# Substitutions in a minibinder against a DUF5110 domain-containing protein

The target was a DUF5110 domain-containing protein from Rhabditida.

Target sequence: MREDPITLYIATNAKGDFANGTIYLDDGETYSYKKGEYAYWGIIFKKEHDYLHTIINKNLDKKGTLDSDIQIDKIIIRGAKFYPRTAHIYLDDFNPEPLDFEHDRETHVMEIKSPNAYITRDFRIDLHS

Starting binder: QLGGRLYAIIFANEKDEEGGFSFILDPRRLPEKEYRERALEIADERVPEYREAIEEILDDIFR

In silico complex, binder last:
């Protein structure tokens, strides 16, 4: 089955320190939620400290075990009123990978390039200022 | 259009203790006009302060 990638848009609050949302997927069958063939995940953008902002994906319902090949291949943050020097993704606790990004300081729009993160798996992106 | 692409939009809802609100948009399944109408209807109902930001996102998606 072909899985199309996702562009993730994050529209922050006015301060630029928070956004969150949920993603629900199923396989389109009427019995999916009763058989655990769904996925319910939350994505949170938040300011942890003056020097650190994060994007975190977490499983909100472990009874939903659908594993999808859908990847996020671009993240666009509108309201990025901070100035990170580096971006890294943690797909596990041990091996951060650097990410390329661009930041338009006049519009406060940041584009994080090719995180290639799966929407049905844990990840954390650290944006260090 | 060709090959398809999904869009997920998340935004703050400071009034909702369980977090914000989001949806996944697949523009291949709806004409642009219907897609915009549904997205802006949700924005106006749930996060009216984000309508302008959502319009900018929609313009980017359909550019």
């Amino acid at each position: 089955m072909r899985e199309d990638p996702i562009t993730l848009y994050i529209a922050t609050n006015a301060k630029g320190d928070f956004a969150n949302g949920t993603i629900y997927l199923d396989d389109g069958e009427t019995y999916s939620y009763k058989k655990g063939e769904y996925a319910y995940w939350g994505i949170i953008f938040k300011k942890e400290h003056d020097y650190l902002h994060t994007i975190i994906n977490k499983n909100l319902d472990k009874k939903g075990t659908l594993d999808s090949d859908i990847q996020i291949d671009k993240i666009i943050i509108r309201g990025a009123k901070f100035y990170p020097r580096t971006a890294h993704i943690y797909l596990d606790d041990f091996n951060p990978e650097p990410l390329d990004f661009e930041h338009d300081r006049e519009t406060h729009v940041m584009e994080i390039k090719s995180p290639n993160a799966y929407i049905t798996r844990d990840f954390r992106i650290d944006l260090h200022s | 259009q060709l090959g398809g692409r999904l869009y997920a939009i998340i935004f703050a809802n400071e009034k909702d203790e369980e977090g914000g609100f989001s949806f996944i948009l697949d523009p291949r399944r709806l004409p642009e006009k219907e897609y915009r109408e549904r997205a802006l209807e949700i924005a106006d109902e749930r996060v009216p302060e984000y309508r302008e930001a959502i319009e900018e996102i929609l313009d980017d998606i359909f550019r």

All structures and effects described here were computed, and none was measured by experiment.

## The N-terminal loop and second strand

The first mutant, R5→M in the binder's N-terminal loop, was predicted to impair binding. R5 had formed a salt bridge with target D73, which uncharged methionine cannot make, and the mutant could not be placed reliably on the target.

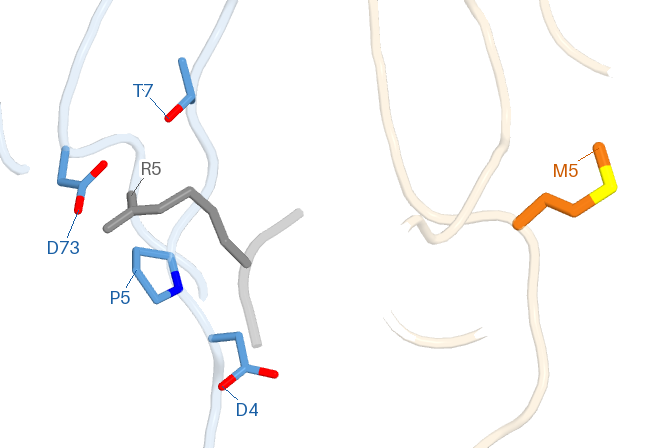
R5→M overlaid on the earlier pose near target D4, P5, T7 and D73, with the old side chain gray, the new one orange and target residues blue. Dashes in these pictures mark polar contacts in a single prediction; the text counts only contacts that most of the models share.

I24→L, in the second strand, was predicted to improve binding. Isoleucine had rested against target I23, whereas leucine lay against target I6. The two are equally large and similarly hydrophobic, so the gain probably came from shape, with leucine branching farther from the backbone. This mutant became the parent sequence.

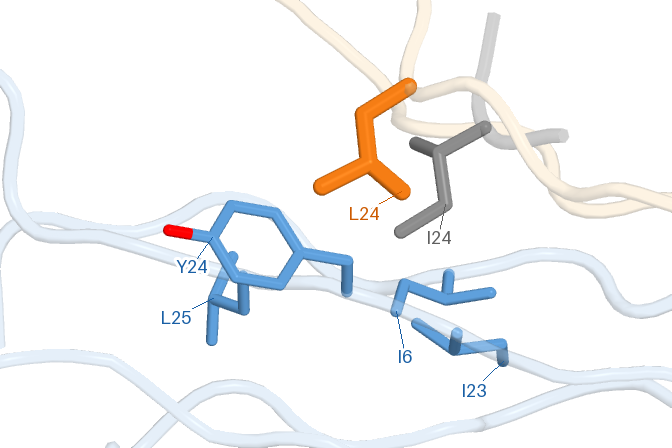
I24→L beside target I6, I23, Y24 and L25.

## The loops and second helix

Together, A12→P in the loop after the first strand and A53→I in the second helix left predicted binding about the same. Proline kept alanine's contacts with target N13 and F18 and added T12 and A19, while I53 just grazed target A11. The broader contact brought no net benefit, and neither substitution was kept.

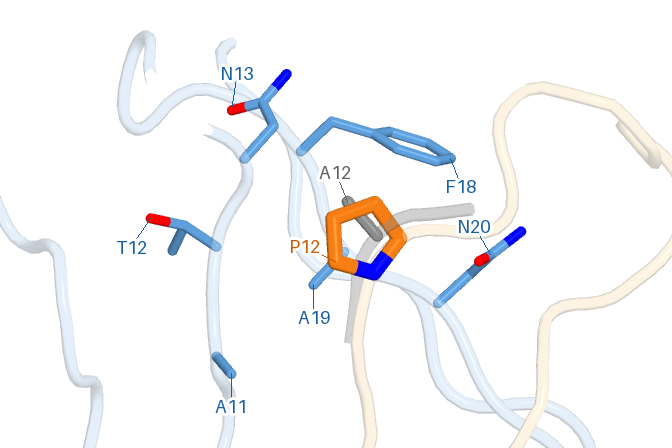
A12→P among target A11, T12, N13, F18, A19 and N20.

Pairing G4→M in the N-terminal loop with I57→V in the second helix was predicted to impair binding severely. G4 had brushed target D4 and P5, and I57 had leaned on target Y9 and R78. No dependable pose emerged. Lost glycine flexibility or the shorter helix side chain could each have contributed.

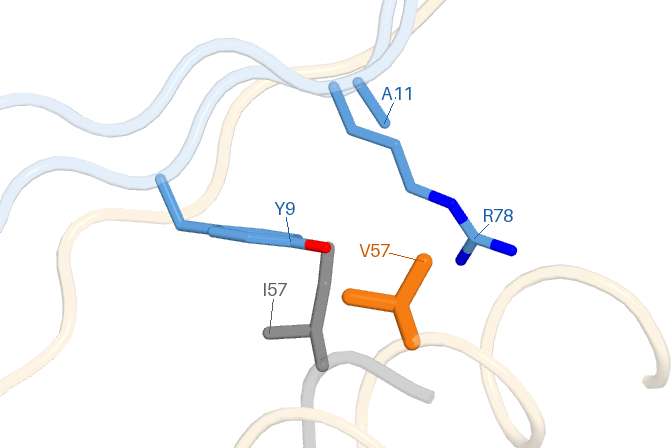
I57→V near target Y9, A11 and R78.

A53→I alone made no appreciable difference to predicted binding. Alanine had no consistent target contact, and isoleucine only skimmed target A11 and R78, apparently too lightly to matter. The parent sequence stayed as it was.

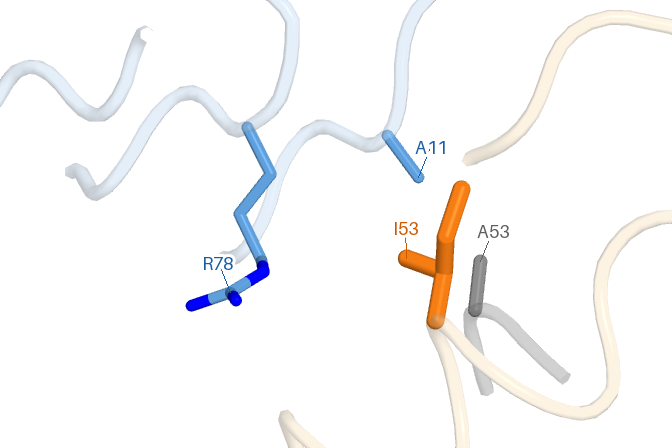
A53→I near target A11 and R78.

The next mutant combined E18→H and G19→Y in the loop before the second strand, and was predicted to impair binding greatly. Both original residues had lain lightly against target N20, and E18 also against T22. The mutant's placement was uncertain. A loop glycine may have been hard to replace with a bulky ring, but the two effects could not be separated.

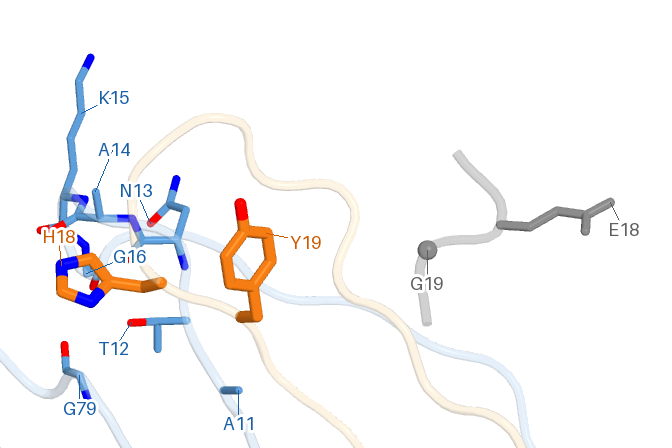
E18→H and G19→Y overlaid on the earlier pose, with target A11 through G16 and G79.

For E56→Y, in the second helix, the prediction was sharply impaired binding. Glutamate had formed a salt bridge with target R78, and the tyrosine mutant yielded no trustworthy complex. This suggested that the arginine needed a negatively charged partner.

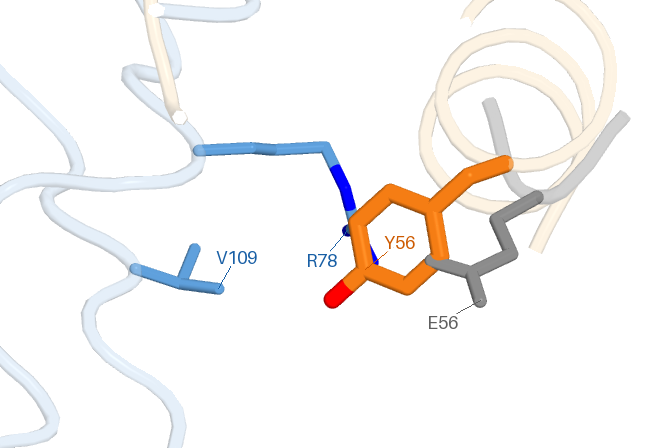
E56→Y overlaid on the earlier pose near target R78 and V109.

## The first strand and its surroundings

F11→V, in the first strand, together with A53→I was predicted to improve binding greatly. Valine kept phenylalanine's contact with target A11, though a backbone hydrogen bond to target N20 disappeared, and I53 again only skimmed the surface. Elsewhere, binder R5 settled against target P5, and binder S22 gained packing and hydrogen bonding with target T22.

Since A53→I alone had been neutral, F11→V was the likelier cause, although the two may have cooperated. A small side chain well suited to a β-strand perhaps let the binder seat better. Both substitutions entered the parent sequence.

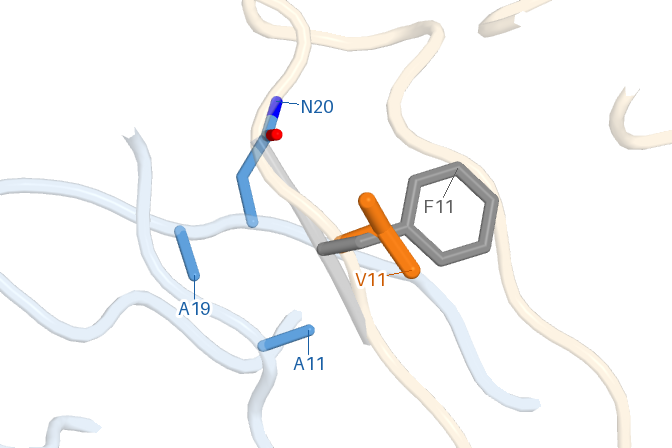
F11→V beside target A11, A19 and N20.

At the same position, V11→W was predicted to impair binding heavily. Valine had fitted against target A11, but with tryptophan no convincing pose was found. Taken with the phenylalanine result, this suggested little room for an aromatic ring.

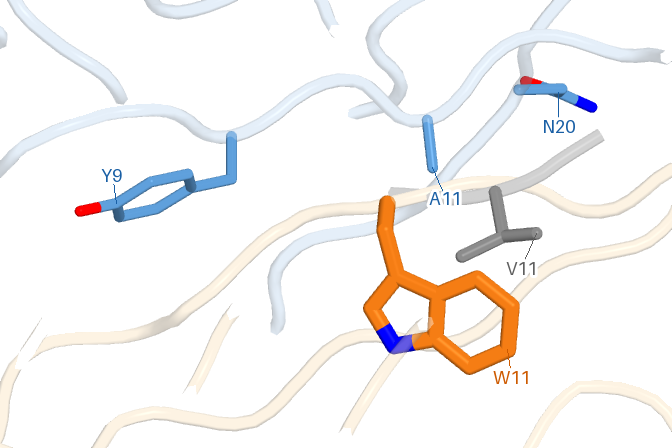
V11→W near target Y9, A11 and N20.

A large impairment of binding was predicted for I61→M, in the second helix. Both residues lay against target Y9, so the local contact did not explain it. Farther away, binder Y50 gained contacts with target A11 and T12, but binder R5 left target P5, and hydrogen bonds from binder E14 to target N13 and binder S22 to target T22 were lost. The more flexible methionine may have shifted how the binder sat.

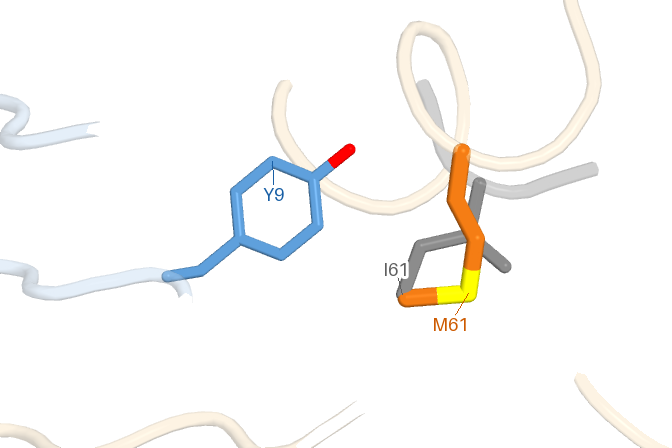
I61→M beside target Y9.

E14→N, in the loop after the first strand, was predicted to impair binding strongly. Glutamate had hydrogen-bonded to target N13 despite lying near the like-charged target D17. The shorter asparagine removed that charge but scarcely reached N13, so keeping the bond seemed to matter more than relieving repulsion. Binder Y50 also traded packing against N13 for a bond to the target T12 backbone, and binder S22 lost a bond to target T22.

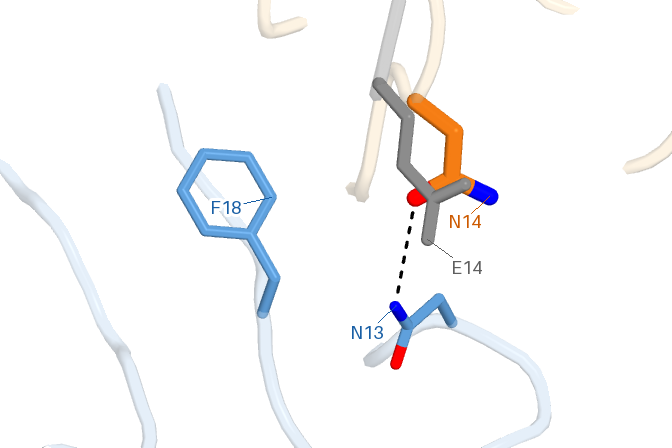
E14→N near target N13 and F18.

With the loop substitutions R5→F and E17→Y, binding was predicted to be much impaired. Arginine had touched target P5, hydrogen-bonded to T7 and paired with D73, whereas phenylalanine found no lasting partner. Neighboring binder L6 also lost its backbone bond to target P5. Y17 kept the backbone bond to target N20 and added contact with target I44. The losses pointed toward position 5, although this mutant did not isolate it.

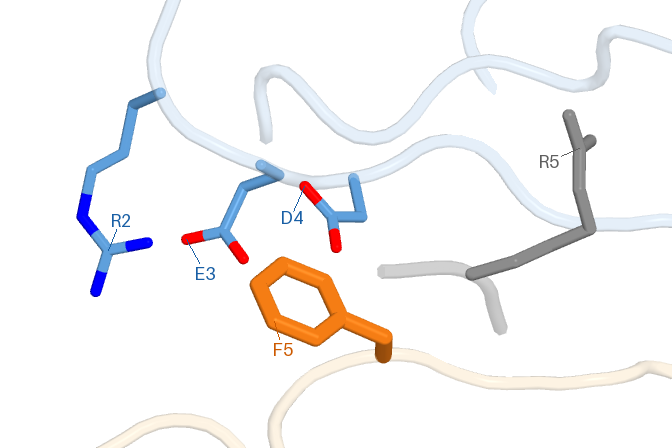
R5→F near target R2, E3 and D4, with the old binder overlaid on the new pose.

## Around target Y9 and R78

I57→V, now on its own, was predicted to impair binding. Valine still met target Y9 but no longer reached R78, and binder E17 and S22 lost contacts with target N20 and T22, respectively. Isoleucine's extra carbon apparently helped it span the tyrosine and the arginine.

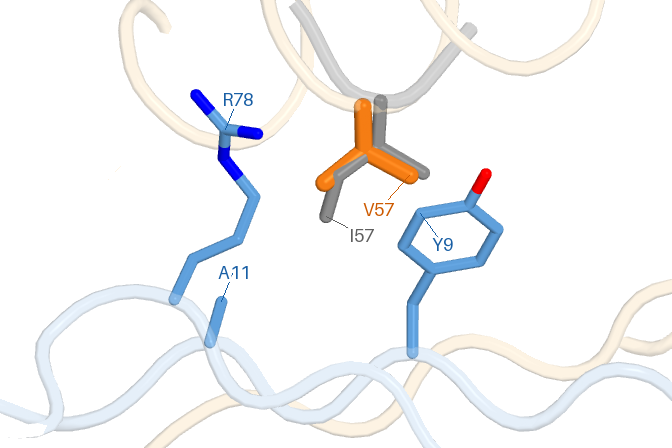
I57→V with target Y9, A11 and R78.

When E56→Y was made in the current parent sequence, it was predicted to impair binding, though less drastically than before. This time a pose was obtained, with tyrosine lying against target R78 in place of the salt bridge. An aromatic ring can stack with arginine, but here that seemed a poor replacement for charge pairing, even with binder V11 regaining the backbone bond to target N20.

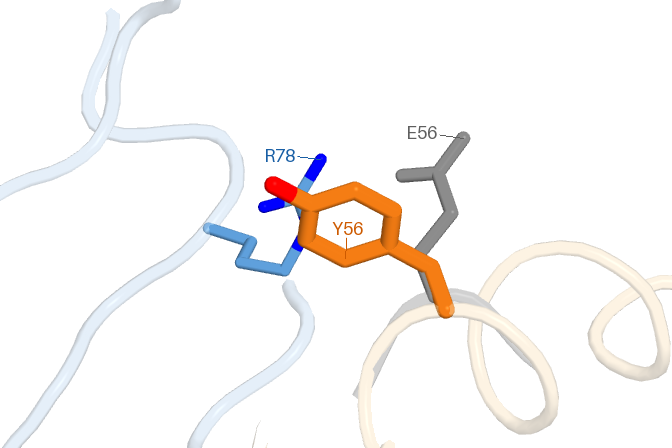
E56→Y beside target R78.

Combining R5→Q with I9→Y, in the first strand, was predicted to impair binding profoundly, and the complex could not be modelled with confidence. Glutamine could not reproduce arginine's salt bridge with target D73, while the new tyrosine may have crowded target Y9, against which isoleucine had rested. Either could have been responsible.

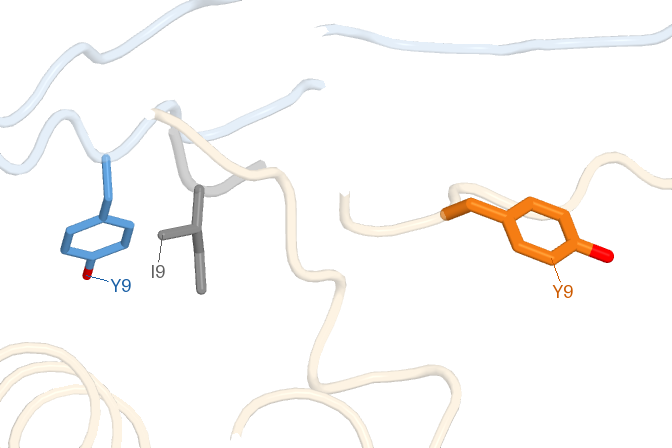
I9→Y overlaid on the earlier pose beside target Y9.

The mutant carrying G20→D, in the second strand, and I57→F was predicted to impair binding. Glycine had only brushed target N20, whereas aspartate pressed against target G21. Phenylalanine kept target Y9 and R78 and added I10 and A11, and binder I53 drew against R78. These extra contacts did not explain the decline. Desolvating the aspartate or accommodating the ring may have cost more than they returned.

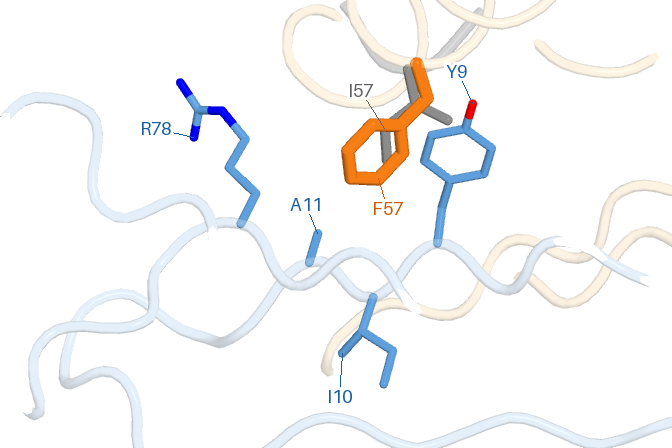
I57→F among target Y9, I10, A11 and R78.

## The loops flanking the first strand

A12→P, made without another substitution, was predicted to improve binding. Proline extended alanine's packing against target N13 and F18 to T12 and A19, although the backbone bond to target A11 was lost, as was binder V11's contact with that residue. The ring probably filled this patch and stiffened the loop. The earlier, neutral mutant with P12 and I53 had still carried F11, so the benefit appeared to depend on the neighboring valine. Proline joined the parent sequence.

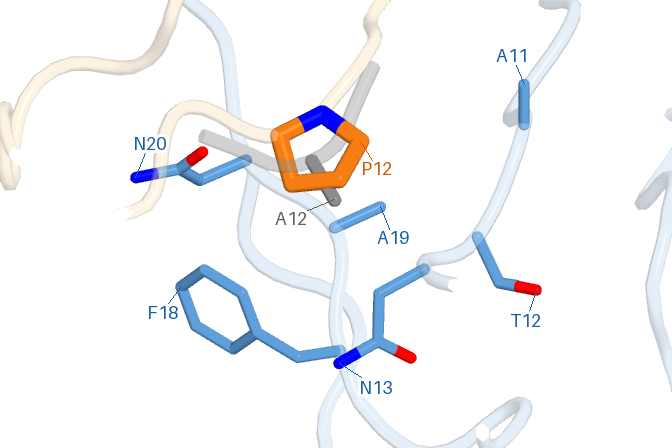
A12→P against target A11, T12, N13, F18, A19 and N20.

Introducing R5→S and D16→T together was predicted to impair binding. Serine gave up arginine's hydrogen bond to target T7 and salt bridge with D73, making only glancing contact with P5 and T7. Threonine lost aspartate's faint contact with target N20, and neighboring binder E17 lost its backbone bond there. Both loops may have contributed.

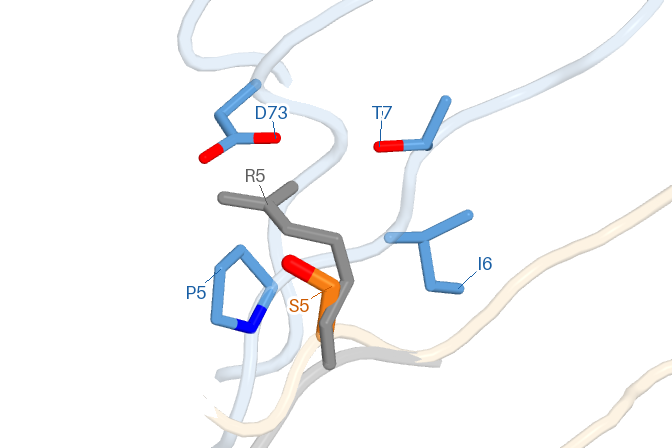
R5→S near target P5, I6, T7 and D73.

## The interface as a whole

The best design carried F11→V, A12→P, I24→L and A53→I. It was predicted to bind far better than the starting binder, with a confidently modelled interface.

Final binder: QLGGRLYAIIVPNEKDEEGGFSFLLDPRRLPEKEYRERALEIADERVPEYREIIEEILDDIFR

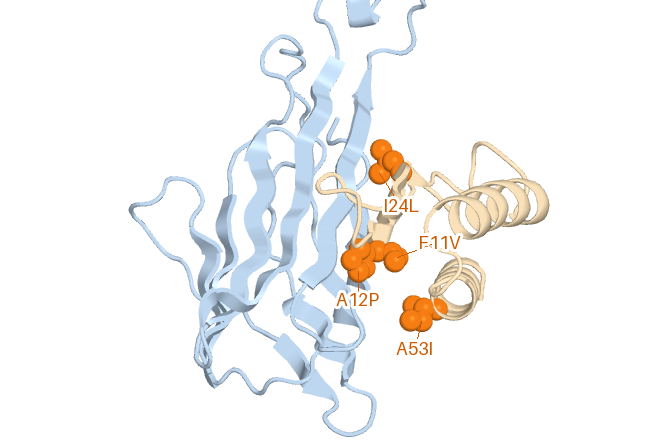
The final complex, with the target pale blue, the binder pale orange and the side chains that differ from the start as orange spheres.

The interface rested on strand pairing, with the backbones of binder L6, A8 and I10 hydrogen-bonded along target P5, T7, Y9 and A11. Around this, the predictions favored well-fitted nonpolar side chains on the binder: valine at 11, proline at 12 against target N13 and F18, leucine at 24 against target I6, and isoleucines at 57 and 61 against target Y9. Position 53 accepted alanine or isoleucine.

Among polar residues, the predictions favored binder R5 opposite target D73, binder E56 opposite target R78, and glutamate over asparagine at 14, near target N13. Binder S22, R28 and D60 also bonded to target T22, D4 and Y9, respectively, but were never varied.

The predictions argued against removing the charge at 5 or 56, placing an aromatic ring at 11, shortening I57 or putting methionine at 61. Mutants that replaced binder glycines 4, 19 or 20 also fared poorly, though each carried a second substitution. Overall, the models favored modest changes of shape that preserved the strand pairing and salt bridges, and added contact alone was no guarantee of better predicted binding.